Mutations in a nanobody designed against a bacterial ThuA-like domain-containing protein

Target, a bacterial ThuA-like domain-containing protein: MKIKLLLLTVVLGLNSVFANPSAKKRILVYTKNGKGYVHKNIPFSVEAWKKIGEANNLIVDVSDDPAVMNTENLAKYSCLVFSNTCNDIFDTEEQKQALVDYIHRGGAFVGVHSASDSEKDWPWYAAMVGGKFKRHPAFQPFEIKVINKNHPATSMLGETWKKEDECYYMNEFNPNNQVLLAADMRTVKDSEKEVYPGRTFGDYLPLAWCHEFEGGRVFYTALGHDSKDYVDPVFVQHLTGGLLWALGENSKESHSKKKSKK

Starting nanobody (numbered sequentially, not by an antibody scheme): QVQLQESGGGLVQAGGSLRLSCAASGSTSGIDVMGWYRQAPGKEREFVAAILKSGSSDYADSVKGRFTISRDNAKNTVYLQMNSLKPEDTAVYYCAVFTFLGGPTEYWGQGTQVTVSS

Nothing here is measured in a laboratory; every structure and every effect on binding is a computational prediction.

1. The design with histidine in place of Asp32 and isoleucine in place of Val33, both in CDR1, looks like a large step backward in predicted binding. In the starting design, Asp32 forms a salt bridge with target Lys51, despite lying near the like-charged target Glu47, and Val33 rests against target Phe44 and Val231. The mutant cannot be placed confidently on the target. Loss of the charge pair or crowding by isoleucine could be responsible. The starting design remains the parent.

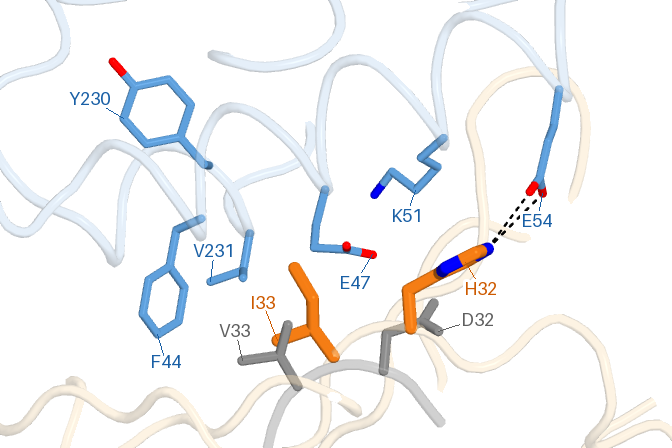
Histidine at 32 and isoleucine at 33 near target Phe44, Glu47, Lys51 and Val231, with old side chains gray, new ones orange and target residues blue. The close-ups each come from a single predicted structure, whose polar contacts are dashed; the discussion ignores those that don't recur across predictions.

2. With leucine in place of Ile51 (CDR2) and asparagine in place of Phe100 (CDR3), predicted binding is much worse. The parent's Ile51 only grazes target Phe44, whereas Phe100 lies against target Lys51 and Val236. No reliable binding mode emerges. A small polar amide would cover that surface poorly, although the change at 51 may also contribute. Neither mutation is kept.

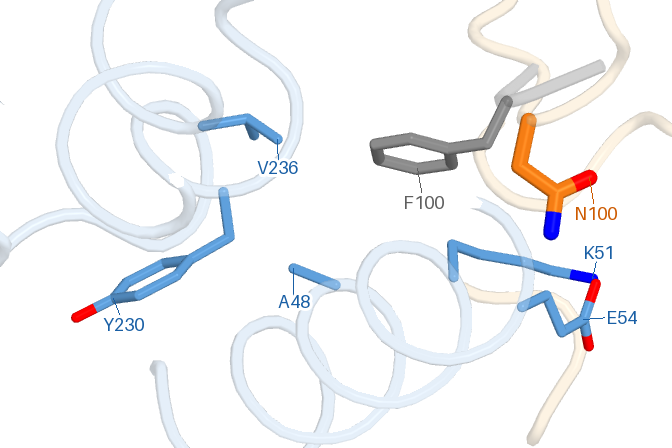
Asparagine in place of Phe100, laid onto the parent's pose, near target Ala48, Lys51 and Val236.

3. Introducing aspartate in place of Ser56 (CDR2) and tyrosine in place of Phe100 seems to help modelled binding. Aspartate sits against target Pro43, as serine does. Tyrosine preserves the ring's packing on target Lys51 and Val236 and adds a hydrogen bond to the backbone of target Tyr230. Elsewhere, binder Glu106 reaches target Pro233, and binder Val33 leaves target Phe44. The new hydrogen bond is a plausible source of the gain, but it is not tested alone. This design becomes the parent.

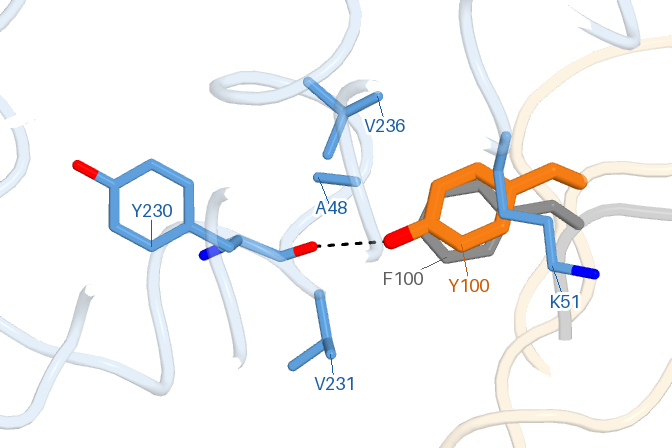
Tyrosine in place of Phe100 among target Ala48, Lys51, Tyr230 and Val236.

4. For valine in place of Leu52 (CDR2) and serine in place of Pro104 (CDR3), predicted binding is far lower. Leu52 spans Pro43, Phe44 and Glu47 on a target helix, while Pro104 meets a separate helical patch at target Pro233, Val236 and Gln237. The mutant has no dependable pose. Valine shortens the reach, and serine gives up both nonpolar surface and backbone rigidity, so either could weaken the fit. The parent stands.

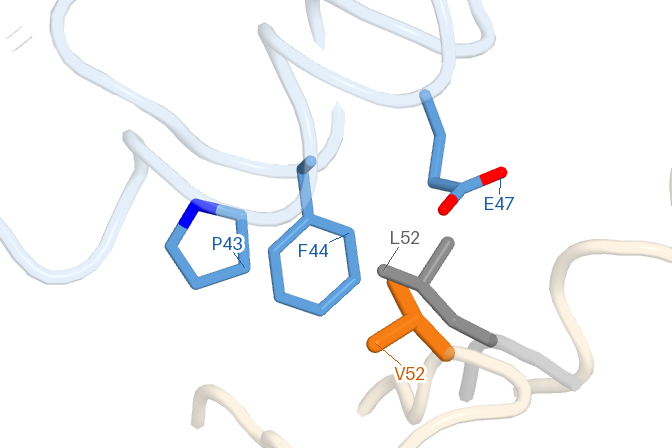
Valine in place of Leu52 beside target Pro43, Phe44 and Glu47.

5. Here phenylalanine in place of Asp56 and lysine in place of Thr105 (CDR3) are examined. Predicted binding is greatly enhanced. Phe56 extends the contact at target Pro43 to target Phe44, and Lys105 brushes target Pro233, where threonine has no stable contact. Binder Phe98 also gains target Asp232, and Tyr100 gains target Ala48, while binder Asp32 no longer presses against target Glu47. The pair removes an acid and adds a base, which may suit a site bearing several acidic residues, so the ring cannot simply be given the credit. Both mutations are carried forward.

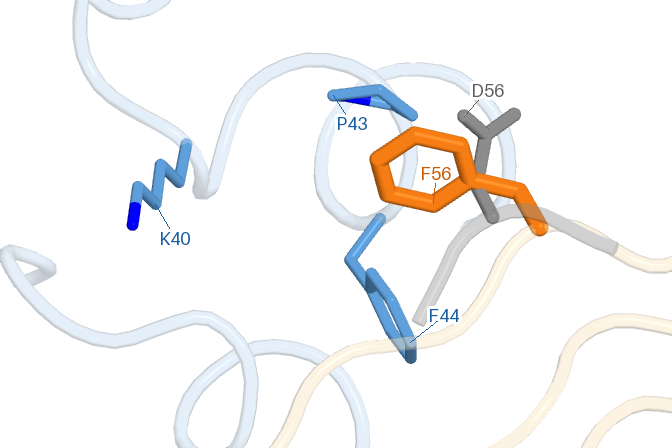
Phenylalanine in place of Asp56 near target Lys40, Pro43 and Phe44.

6. The variant with valine in place of Pro104 and leucine in place of Glu106, both in CDR3, shows reduced predicted binding. Valine meets the same target residues as proline (Pro233, Val236 and Gln237), and leucine retains target Pro233. The differences lie elsewhere. Binder Glu44 loses its salt bridge with target Lys162, and the Phe98 and Tyr100 contacts gained in design 5 disappear. Binder Gly30 acquires a backbone hydrogen bond to target Lys51, and Asp32 returns against target Glu47. This suggests a shifted pose, perhaps because proline shapes the loop. Neither mutation is retained.

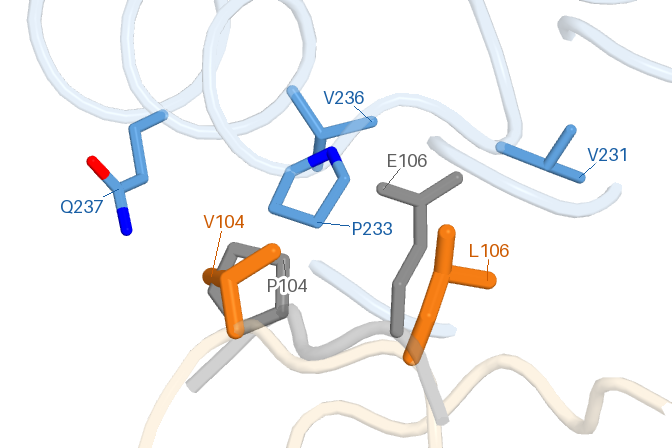
Valine at 104 and leucine at 106 near target Pro233, Val236 and Gln237.

7. The mutant with glutamate in place of Asp58 (CDR2) looks like a major setback for predicted binding. Asp58 packs against target Phe44 and Ser227 and hydrogen-bonds to that serine, although the acidic target Asp226 is close by. With glutamate, the complex cannot be modelled with confidence. Since the charge is unchanged, length is the likely problem: an extra methylene may push the carboxylate past its partner. Asp58 stays.

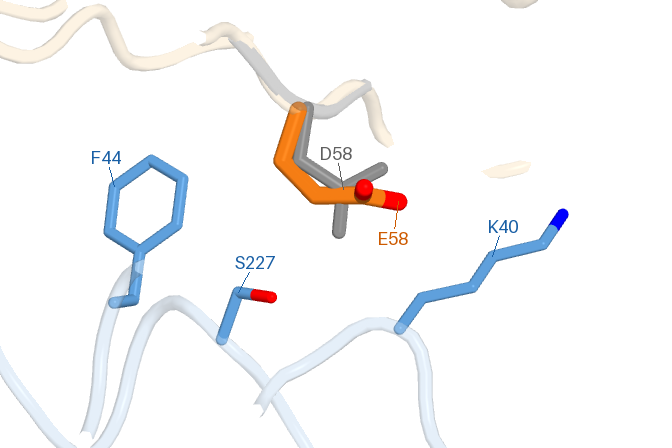
Glutamate in place of Asp58 near target Lys40, Phe44 and Ser227.

8. With valine in place of Leu101 (CDR3), computed binding is much worse. Leucine reaches target Glu54, but valine makes no lasting contact with the target. Binder Val33 regains target Phe44, while the salt bridge from binder Glu44 to target Lys162 is lost. The shorter, β-branched residue may both fall short and alter the loop, since the local contact seems modest for so large an effect. The parent is unchanged.

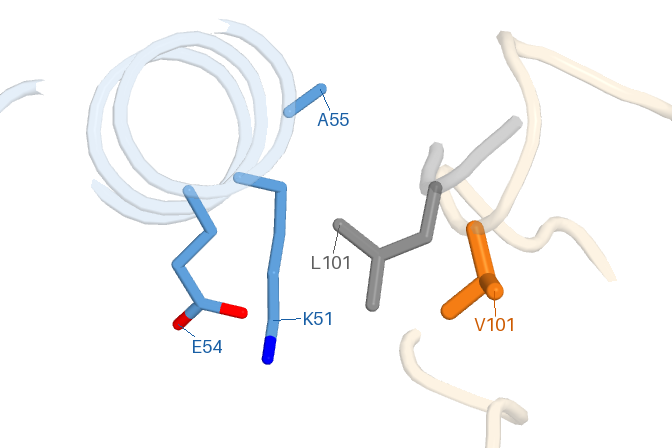
Valine in place of Leu101 near target Lys51, Glu54 and Ala55.

9. Substituting arginine in place of Glu106 seems to help predicted binding. Both side chains lie against target Pro233, but arginine also hydrogen-bonds to the backbone of target Val231. Its long side chain can donate to a backbone carbonyl, which glutamate cannot, and a positive charge probably suits the neighborhood of target Asp232. As the only mutation, it accounts for the gain, and this design becomes the parent.

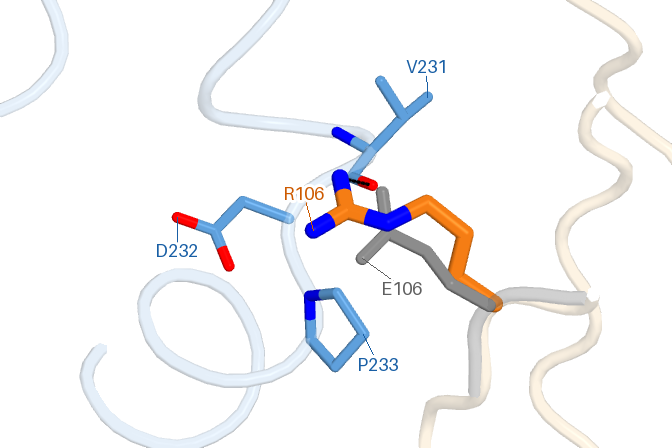
Arginine in place of Glu106 beside target Val231, Asp232 and Pro233.

10. For phenylalanine in place of Tyr100 and glutamate in place of Arg106, predicted binding is far lower. These reversions remove the groups that hydrogen-bond to the target backbone at Tyr230 and Val231, and no trustworthy pose remains. The result fits the idea that these bonds anchor CDR3, without showing how much each contributes. Tyr100 and Arg106 are kept.

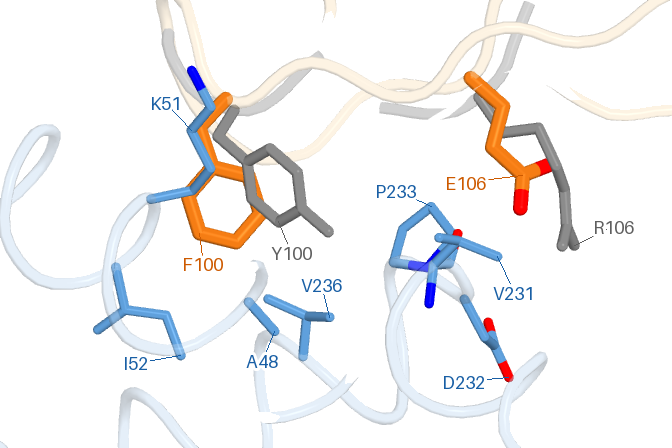
Phenylalanine at 100 and glutamate at 106 near target Lys51, Val231, Asp232, Pro233 and Val236.

11. Here alanine in place of Ser57 (CDR2) and methionine in place of Phe98 (CDR3) are examined. Predicted binding is essentially unaffected. Position 57 only skims target Phe44 with either residue. Methionine keeps phenylalanine's contact with target Val231 and extends to target Pro233 and Val236. Binder Arg106 gains a salt bridge with target Asp232, while Phe56 slips off target Phe44. A flexible nonpolar side chain apparently can stand in for the ring at 98, but with no net gain the parent is retained.

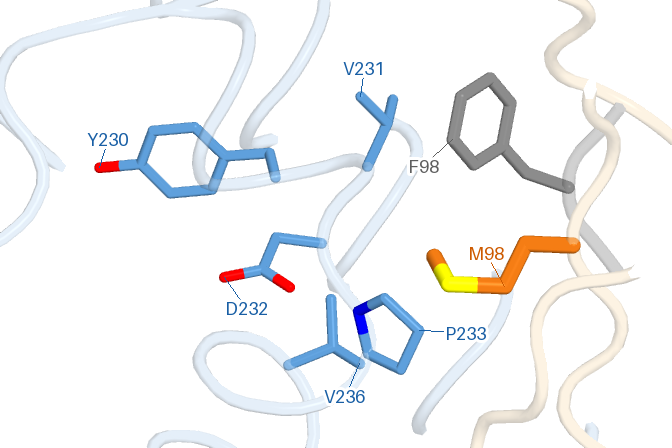
Methionine in place of Phe98 near target Val231, Pro233 and Val236.

12. The variant with alanine in place of Ser57 and threonine in place of Lys105 shows about the same predicted binding. Before and after, position 57 has only glancing contact with target Phe44, as does 105 with target Pro233. Both appear peripheral, which suggests that the gain in design 5 owes more to replacing Asp56 than to adding lysine. The parent stands.

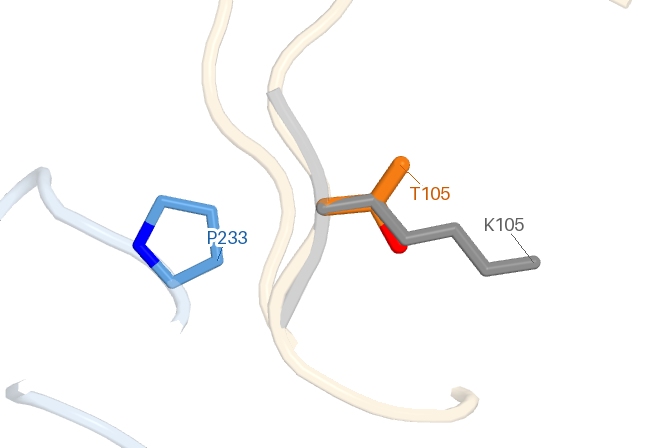
Threonine in place of Lys105 near target Pro233.

13. The mutant with phenylalanine in place of Ala50 and tyrosine in place of Phe56, both in CDR2, looks like a large step backward in predicted binding. Ala50 touches target Phe44, and the new ring additionally reaches target Lys228 and Val231. Tyr56 keeps target Pro43 and Phe44 and adds a hydrogen bond to the backbone of target Lys40, while binder Arg106 pairs with target Asp232. These added contacts do not explain the decline. A bulky residue at 50 may crowd the interface, but that mutation is not isolated. Both are discarded.

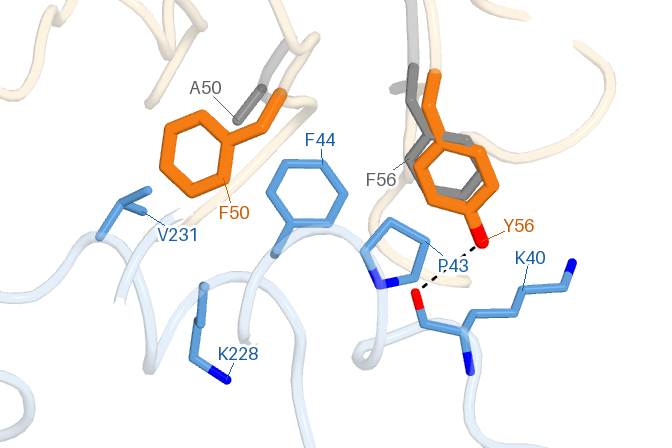
Phenylalanine at 50 and tyrosine at 56 near target Lys40, Pro43, Phe44, Lys228 and Val231.

14. With lysine in place of Phe56, predicted binding is largely unaffected. Lysine stays against target Pro43, presumably through its aliphatic stem, but loses target Phe44. An aromatic ring therefore seems dispensable here, and the advantage over aspartate may come from a larger side chain without a negative charge. Phe56 is retained.

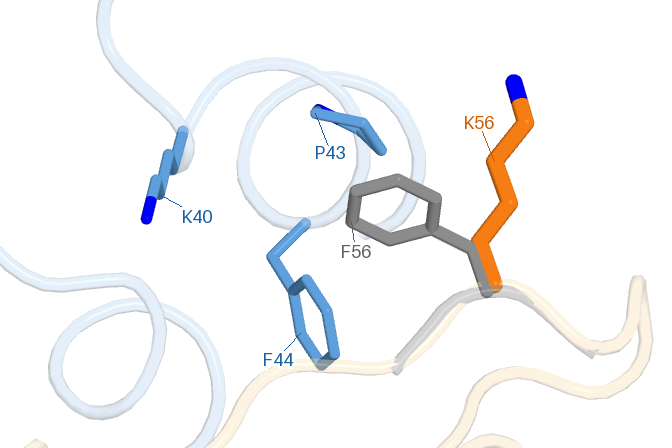
Lysine in place of Phe56 near target Lys40, Pro43 and Phe44.

15. Introducing glutamine in place of Asp32 and isoleucine in place of Ser57 seems to hurt modelled binding severely. Glutamine still lies against target Lys51 but cannot form the salt bridge, and relief of the like-charge pairing with target Glu47 evidently does not compensate. Isoleucine, like serine, hardly reaches target Phe44. Together with design 1, this points to a need for the acid at 32, although each design carries a second mutation. Neither change is adopted.

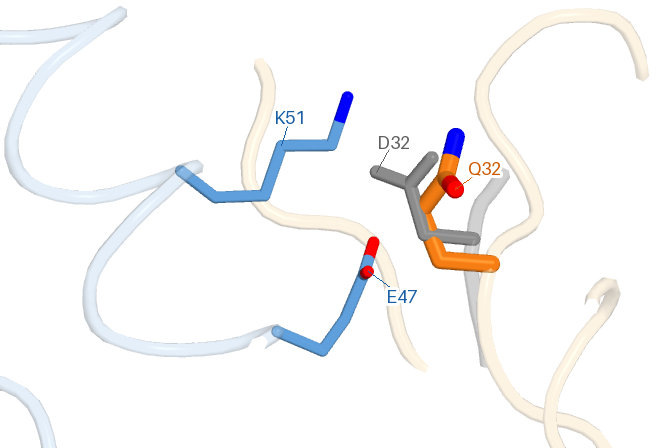
Glutamine in place of Asp32 beside target Glu47 and Lys51.

Design 9 is the best overall, with a confidently modelled interface and much stronger predicted binding than the starting nanobody. It differs from the start at Phe56, Tyr100, Lys105 and Arg106.

Final sequence: QVQLQESGGGLVQAGGSLRLSCAASGSTSGIDVMGWYRQAPGKEREFVAAILKSGFSDYADSVKGRFTISRDNAKNTVYLQMNSLKPEDTAVYYCAVFTYLGGPKRYWGQGTQVTVSS

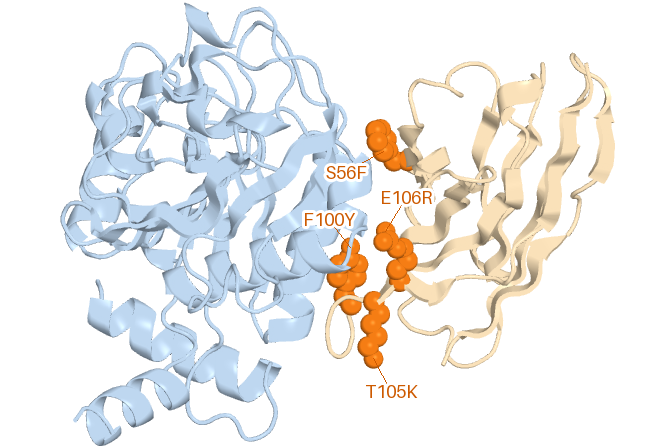
The final complex, with the target pale blue, the binder pale orange and side chains that differ from the start shown as orange spheres.

The predictions favor a binder that covers both the target helix running through Pro43, Phe44 and Lys51 and the target stretch from Ser227 to Gln237. In CDR3, they favor tyrosine at 100 and arginine at 106, which combine packing with hydrogen bonds to the target backbone, along with leucine at 101, probably proline at 104, and phenylalanine or methionine at 98. In CDR2, they favor aspartate at 58 for target Ser227 and, less certainly, leucine at 52 and a small residue at 50. Aspartate at 32 appears to suit target Lys51. Position 56 accepts phenylalanine or lysine, 57 serine or alanine, and 105 lysine or threonine. The predictions argue against lengthening Asp58, shortening Leu101 or placing an acid at 106, and probably against an acid at 56, a small polar residue at 100 or bulk at 50, even where that bulk adds contacts.